Client: Which surface does the minibinder cover?

Consultant: A mostly helical face of a periplasmic heavy metal sensor from Muribaculaceae, mixing hydrophobic and charged side chains. Every structure and effect here is computed by a prediction model, not measured.

Client: The target sequence is: MHLRLCFIALFAISVATSAAQQLNEEDRNRYINEIREYKHEFLTKELSLSKEQQRDFFPAYDEMEDRVLRIGTDTRELERQVSENAAASDVEIEAAATAVYNQKLKEGEIETEYLEKFKSILSPRQLLSLKNAEKKFTQQLLRHHRRLSRERHEEGRRGPNR

The starting binder, our first reference, is: MSSPEKRFEELKAEAHEVLRDFYQLIMAGQLKGNKSLAEEAKELIKEFKELLKEVEDPELREKIREQIDILEFVKDVLENA

The first step is Q67N in binder helix 3, where Gln67 grazes target Gln139. Would the complex be more or less stable?

Consultant: About equally stable, by prediction. The shorter Asn67 makes no lasting contact, suggesting that touch matters little. The reference stays.

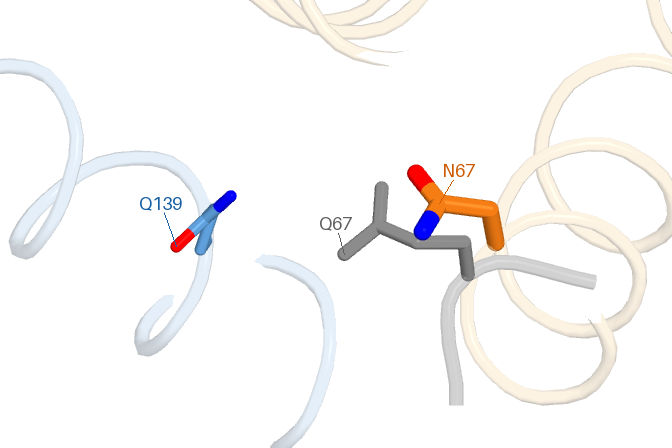
Q67N beside target Gln139, with the old side chain gray, the new one orange and the target blue. These views use one predicted model apiece and draw its polar contacts as dashes; a bond that most other predictions lack is treated as absent in the text.

Client: Next is H16W+D69E+F73T. His16 in helix 1 meets target Lys135; in helix 3, Asp69 brushes target Arg146, and Phe73 covers target His145, Arg146 and Ser149. Briefly, what is the expected effect?

Consultant: Essentially none, so the swaps are dropped. Trp16 adds target Thr138, Glu69 pairs with target Arg150, and Thr73 lets go of Ser149. Gains and losses may cancel.

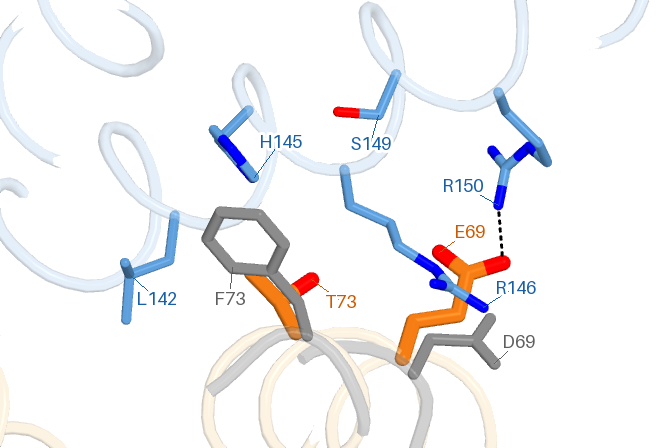
F73T and D69E near target His145, Arg146 and Arg150.

Client: In Q30G+F73I+A81Q, Phe73 changes alongside two loop residues: Gln30, which hydrogen-bonds to target Thr73 and Arg76, and Ala81, which skims target Gln21. True or false: binding falls below the reference.

Consultant: True, it is predicted to bind less well. Ile73 meets target Leu142, Arg143 and Arg146, and Gln81 target Thr17, but Gly30 loses the hydrogen bonds. That loss is a plausible cause, though not isolated.

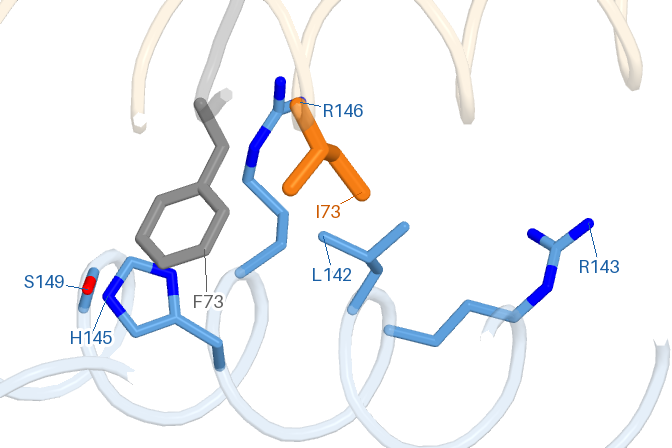
F73I among target Leu142, Arg143 and Arg146.

Client: L31N replaces a binder loop leucine resting on target Val15. How does binding change?

Consultant: Predicted binding erodes. Asn31 meets target Gln21 instead, and neighbouring binder Gln30 loses target Thr73. A hydrophobic side chain may help seat this loop.

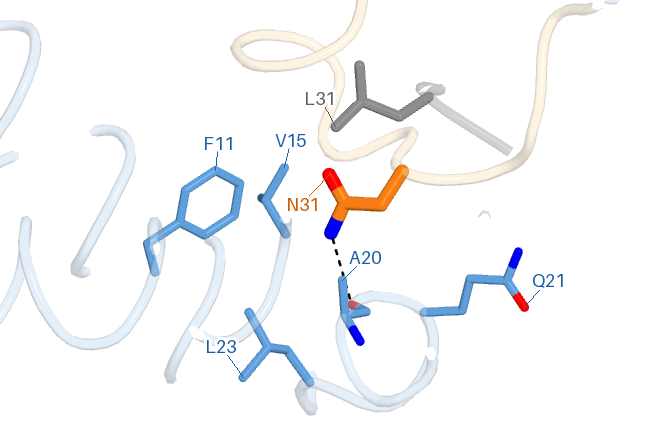
L31N near target Val15 and Gln21.

Client: K32Q+D69F+F73N changes loop residue Lys32, lying against target Gln21, and the helix 3 pair by target Arg146. More or less stable?

Consultant: Less stable in the model. Gln32 hydrogen-bonds to Gln21, and Phe69 and Asn73 both touch Arg146, but position 73 gives up target His145 and Ser149. Losing its ring may contribute, although the swaps cannot be separated.

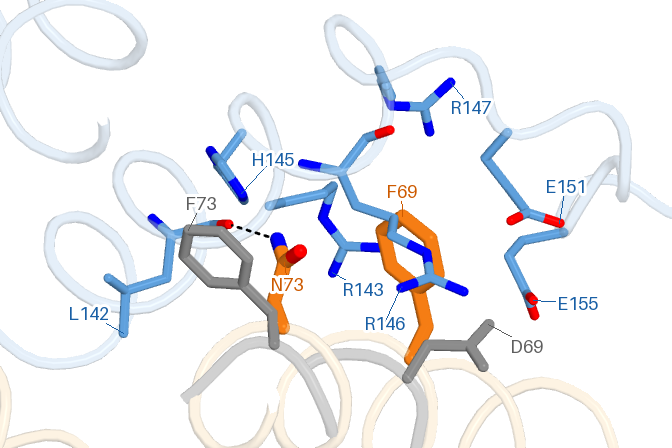
F73N and D69F near target His145 and Arg146.

Client: V55T alters a binder loop residue with no persistent target contact. What is the short answer for my report?

Consultant: No effect is expected. Thr55 also stays clear of the target, which probably explains it. The starting design remains the reference.

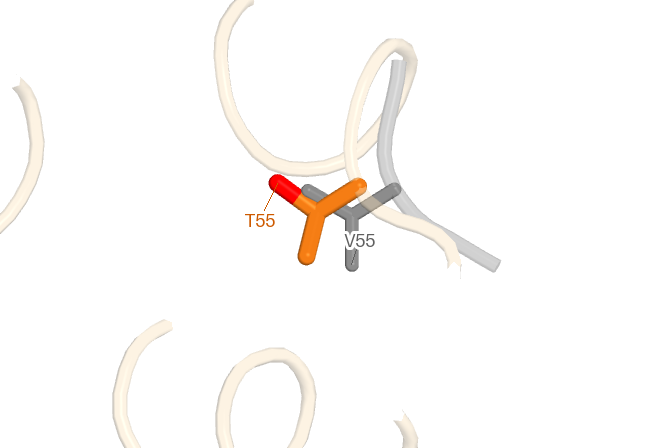
V55T, with no target residue near enough to draw.

Client: G29F replaces a binder loop glycine that only just reaches target Arg28. True or false: it no longer binds as well.

Consultant: False; it is predicted to bind better, and becomes the reference. Phe29 lies against target Arg28, Tyr31 and Ile32, while binder Ala28 gains target Thr73. The ring probably buries nonpolar surface that glycine, lacking a side chain, leaves open.

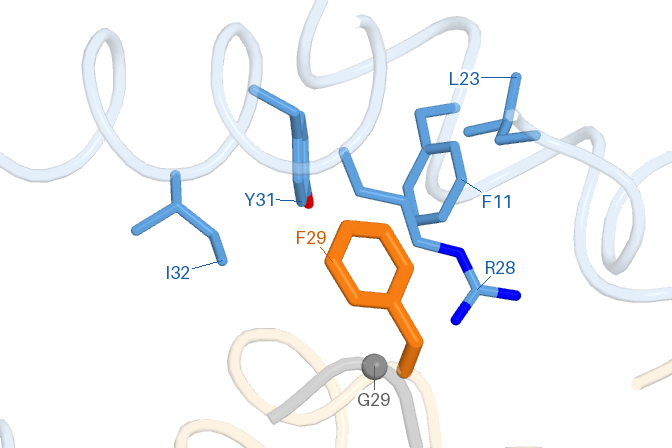
G29F beside target Arg28, Tyr31 and Ile32.

Client: L19I+D21L+F29H changes that ring and two helix 1 residues: Leu19, against target Gln139 and Leu142, and Asp21, salt-bridged to target Lys104. How does binding change?

Consultant: It erodes severely in the prediction. The binder cannot be placed reliably, so there are no new contacts to interpret. Removing a salt bridge while disturbing two packing sites may be too much together.

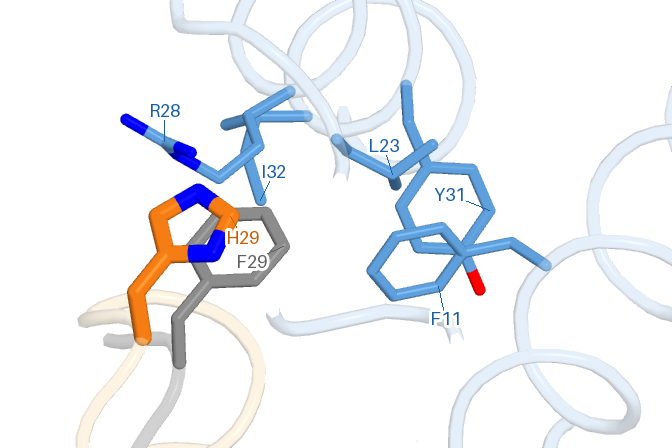
F29H with target Arg28, Tyr31 and Ile32.

Client: R20Y removes a helix 1 arginine that pairs with target Glu107 but sits near the positive target Lys104. Would stability rise or fall?

Consultant: Modelled stability is about equal, and the reference stands. Tyr20 only grazes target Val68, Lys104 and Thr138. Losing an attraction may offset losing a repulsion.

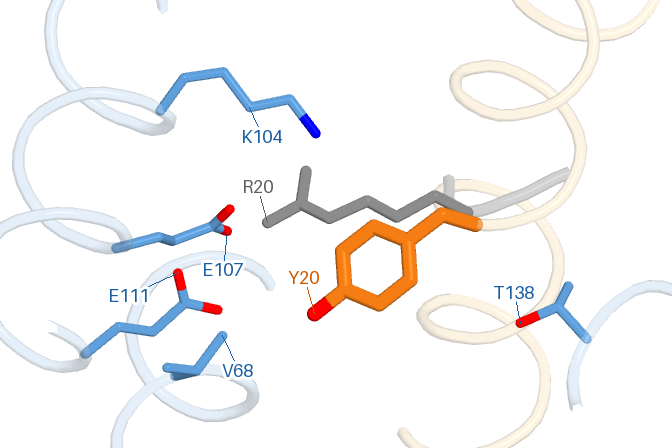
R20Y near target Lys104, Glu107 and Thr138.

Client: M27W changes the helix 1 methionine nestled among target Ile32, Ile35 and Leu69. What effect should I expect?

Consultant: Greatly diminished binding is expected, and no trustworthy bound arrangement emerges. The bulky, rigid indole probably cannot fit a hydrophobic recess that accepts flexible methionine.

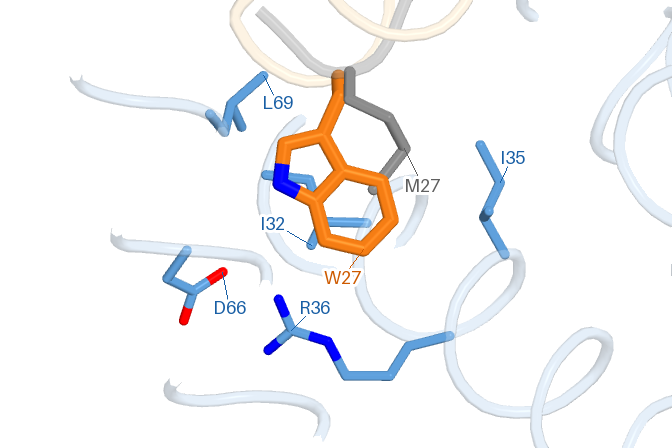
M27W among target Ile32, Ile35 and Leu69.

Client: E66Y replaces a helix 3 glutamate salt-bridged to target Arg143. True or false: this binds less well than the reference.

Consultant: True, far less well by prediction. Tyr66 still touches Arg143 but offers no opposite charge, and binder Gln67 loses a hydrogen bond to target Gln139. Those polar losses likely contribute.

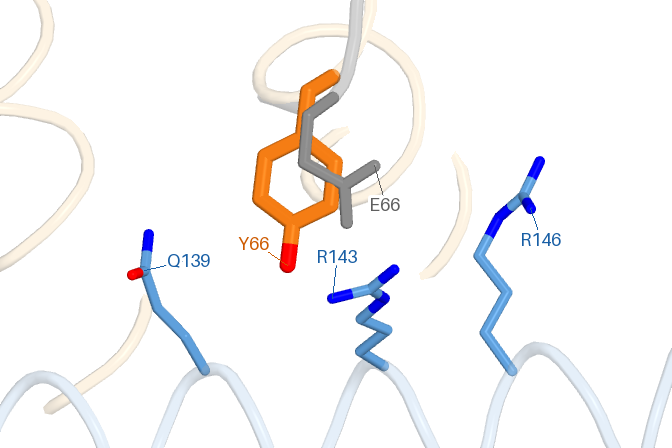
E66Y beside target Gln139, Arg143 and Arg146.

Client: Now H16N+Q24K+I70L. His16 touches target Lys135; Gln24 in helix 1 touches target Leu69 and hydrogen-bonds to target Arg76; Ile70 in helix 3 meets target Leu142 and Arg143. In brief, what happens to binding?

Consultant: Predicted binding gets a boost, and all three swaps join Phe29 in the reference. Asn16 adds a hydrogen bond to target Gln139, which Leu70 also reaches. Lys24 forms a salt bridge with target Glu107, which binder Arg20 releases, despite sitting near target Lys104. Better polar pairing may help, but no single swap can claim the gain.

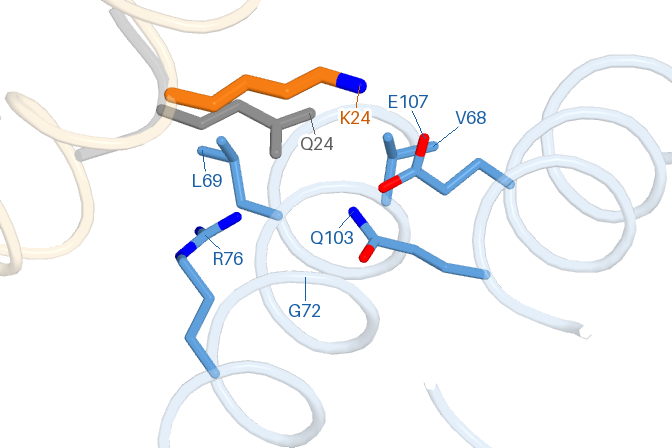
Q24K near target Leu69, Arg76 and Glu107.

Client: Y23N replaces the helix 1 tyrosine that hydrogen-bonds to target Glu65 and leans on target Phe137 and Leu141. Is the complex more or less stable?

Consultant: Less stable, as computed. Asn23 merely brushes target Thr138, Leu141 and Leu142. It seems too short either to fill the ring's space or to reach Glu65.

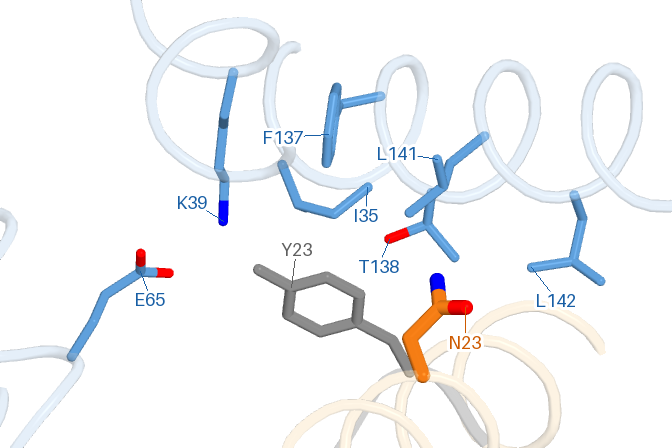
Y23N with target Glu65, Phe137 and Leu141.

Client: K24E+M27L+F73T alters the lysine paired with target Glu107, the methionine in the hydrophobic recess, and the ring on target His145 and Arg146. What is the expected effect?

Consultant: Binding is expected to diminish. Glu24 pairs with target Arg76 but faces the like-charged Glu107, Leu27 loses target Ile32, and Thr73 touches only target Leu142. Repulsion and poorer packing could both contribute; F73T also appears in an earlier neutral combination, so its share is uncertain.

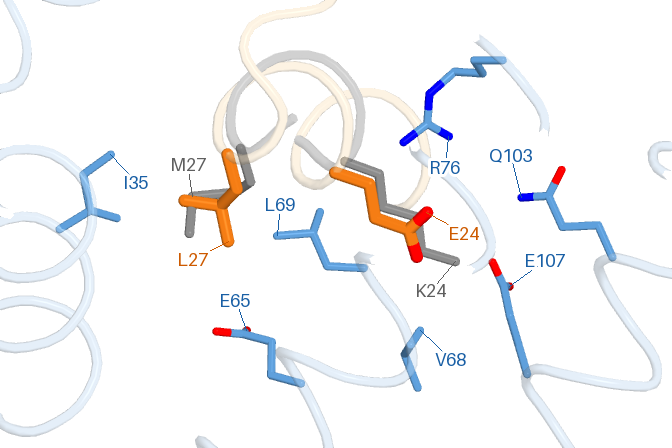
K24E and M27L near target Ile35, Leu69, Arg76 and Glu107.

Client: F73D alone replaces that ring on target His145 and Arg146. True or false: it no longer matches the reference.

Consultant: True, predicted binding is weaker. Asp73 gains a salt bridge with Arg146 but leaves His145, and binder Asn16 and Gln67 lose their hydrogen bonds to target Gln139. The charge pair apparently cannot compensate.

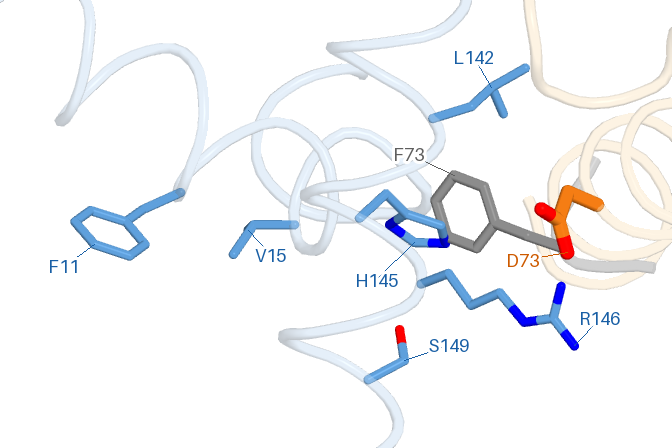
F73D beside target His145 and Arg146.

Client: I26M changes a helix 1 isoleucine touching target Tyr31. How does that alter binding?

Consultant: It leaves predicted binding about as is, so Ile26 stays. Met26 reaches target Val15, Leu142 and His145 instead, perhaps trading one nonpolar patch for a comparable one.

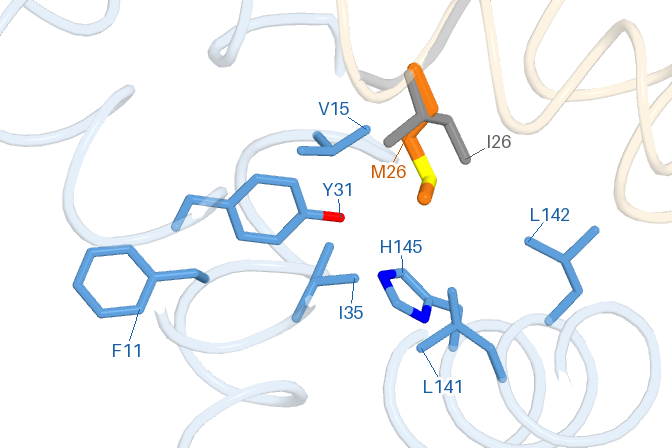
I26M among target Val15, Tyr31, Leu142 and His145.

Client: D69S replaces the helix 3 aspartate, which in this reference holds target Arg146 through a salt bridge and a backbone hydrogen bond. More or less stable?

Consultant: About equally stable in the model, so the swap is not kept. Ser69 hydrogen-bonds to Arg146, while binder Glu66 gains salt bridges with target Arg143 and Arg146, possibly covering for the missing charge.

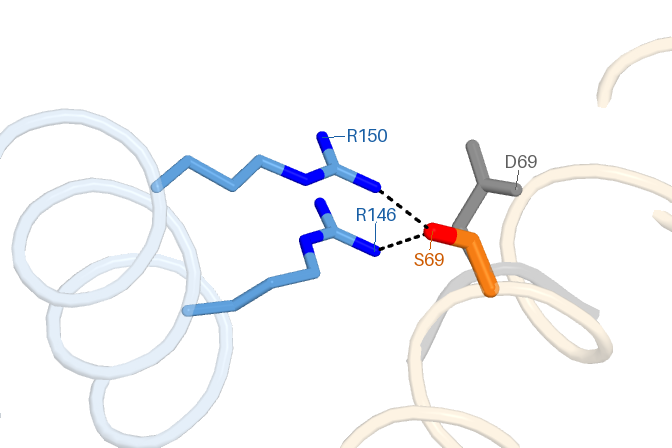
D69S near target Arg146 and Arg150.

Client: Consider R20H+F29W+F73D. Arg20 now pairs with target Glu111, near target Lys104 and Lys131; Phe29 covers target Leu23, Arg28, Tyr31 and Ile32; Phe73 rests on target His145 and Arg146. What effect should I report?

Consultant: An expected drop in binding. His20 only skims target Thr138, Trp29 adds target Val15, and Asp73 pairs with Arg146. F73D is unfavorable alone and may account for this, leaving tryptophan's own effect unknown.

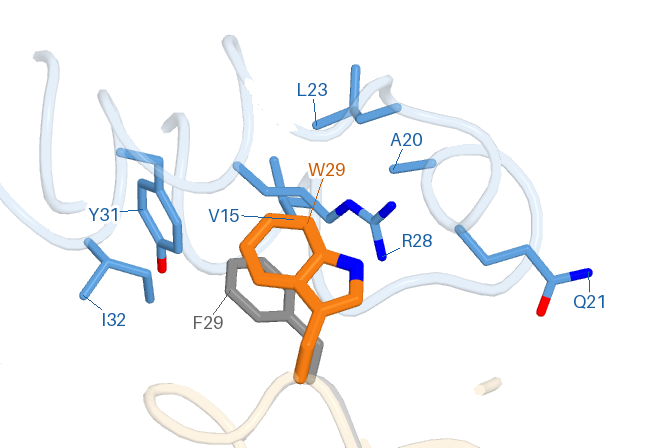
F29W with target Val15, Leu23, Arg28, Tyr31 and Ile32.

Client: Which design comes out best overall?

Consultant: The one carrying H16N+Q24K+G29F+I70L, predicted to bind far better than the start, with a confidently modelled interface. Its sequence is: MSSPEKRFEELKAEANEVLRDFYKLIMAFQLKGNKSLAEEAKELIKEFKELLKEVEDPELREKIREQIDLLEFVKDVLENA

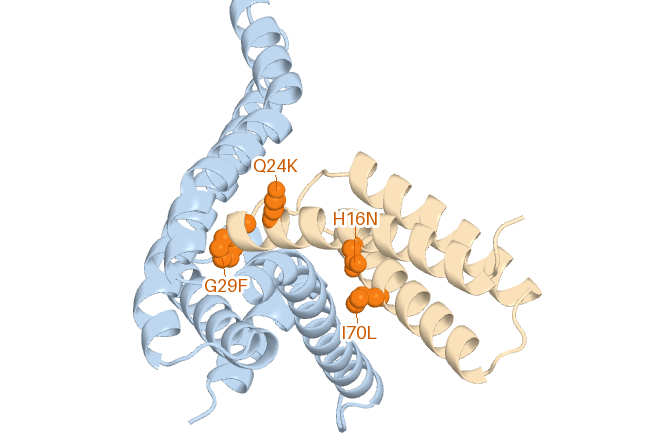
The final complex, with the target pale blue, the binder pale orange and the changed side chains as orange spheres.

Client: So what does this target want from a binder?

Consultant: The predictions favor well-fitted packing from helix 1 and its loop: flexible Met27 among target Ile32, Ile35 and Leu69, Tyr23 offering both a ring and a hydrogen bond, Phe29 over target Tyr31 and Ile32, and hydrophobic Leu31. On helix 3 they favor acidic Glu66 near target Arg143, and phenylalanine over aspartate at 73. Polar Asn16, positive Lys24 and nonpolar Leu70 are favored as a set. Binder Leu19, Asp21 and Gln30 look worth keeping, though that evidence comes only from combined swaps.

Binder positions 20, 26, 55, 67 and 69 tolerate the single swaps tried. The predictions argue against tryptophan's bulk at 27 and tyrosine at 66 above all, and against short polar replacements such as asparagine at 23 or 31 and aspartate at 73.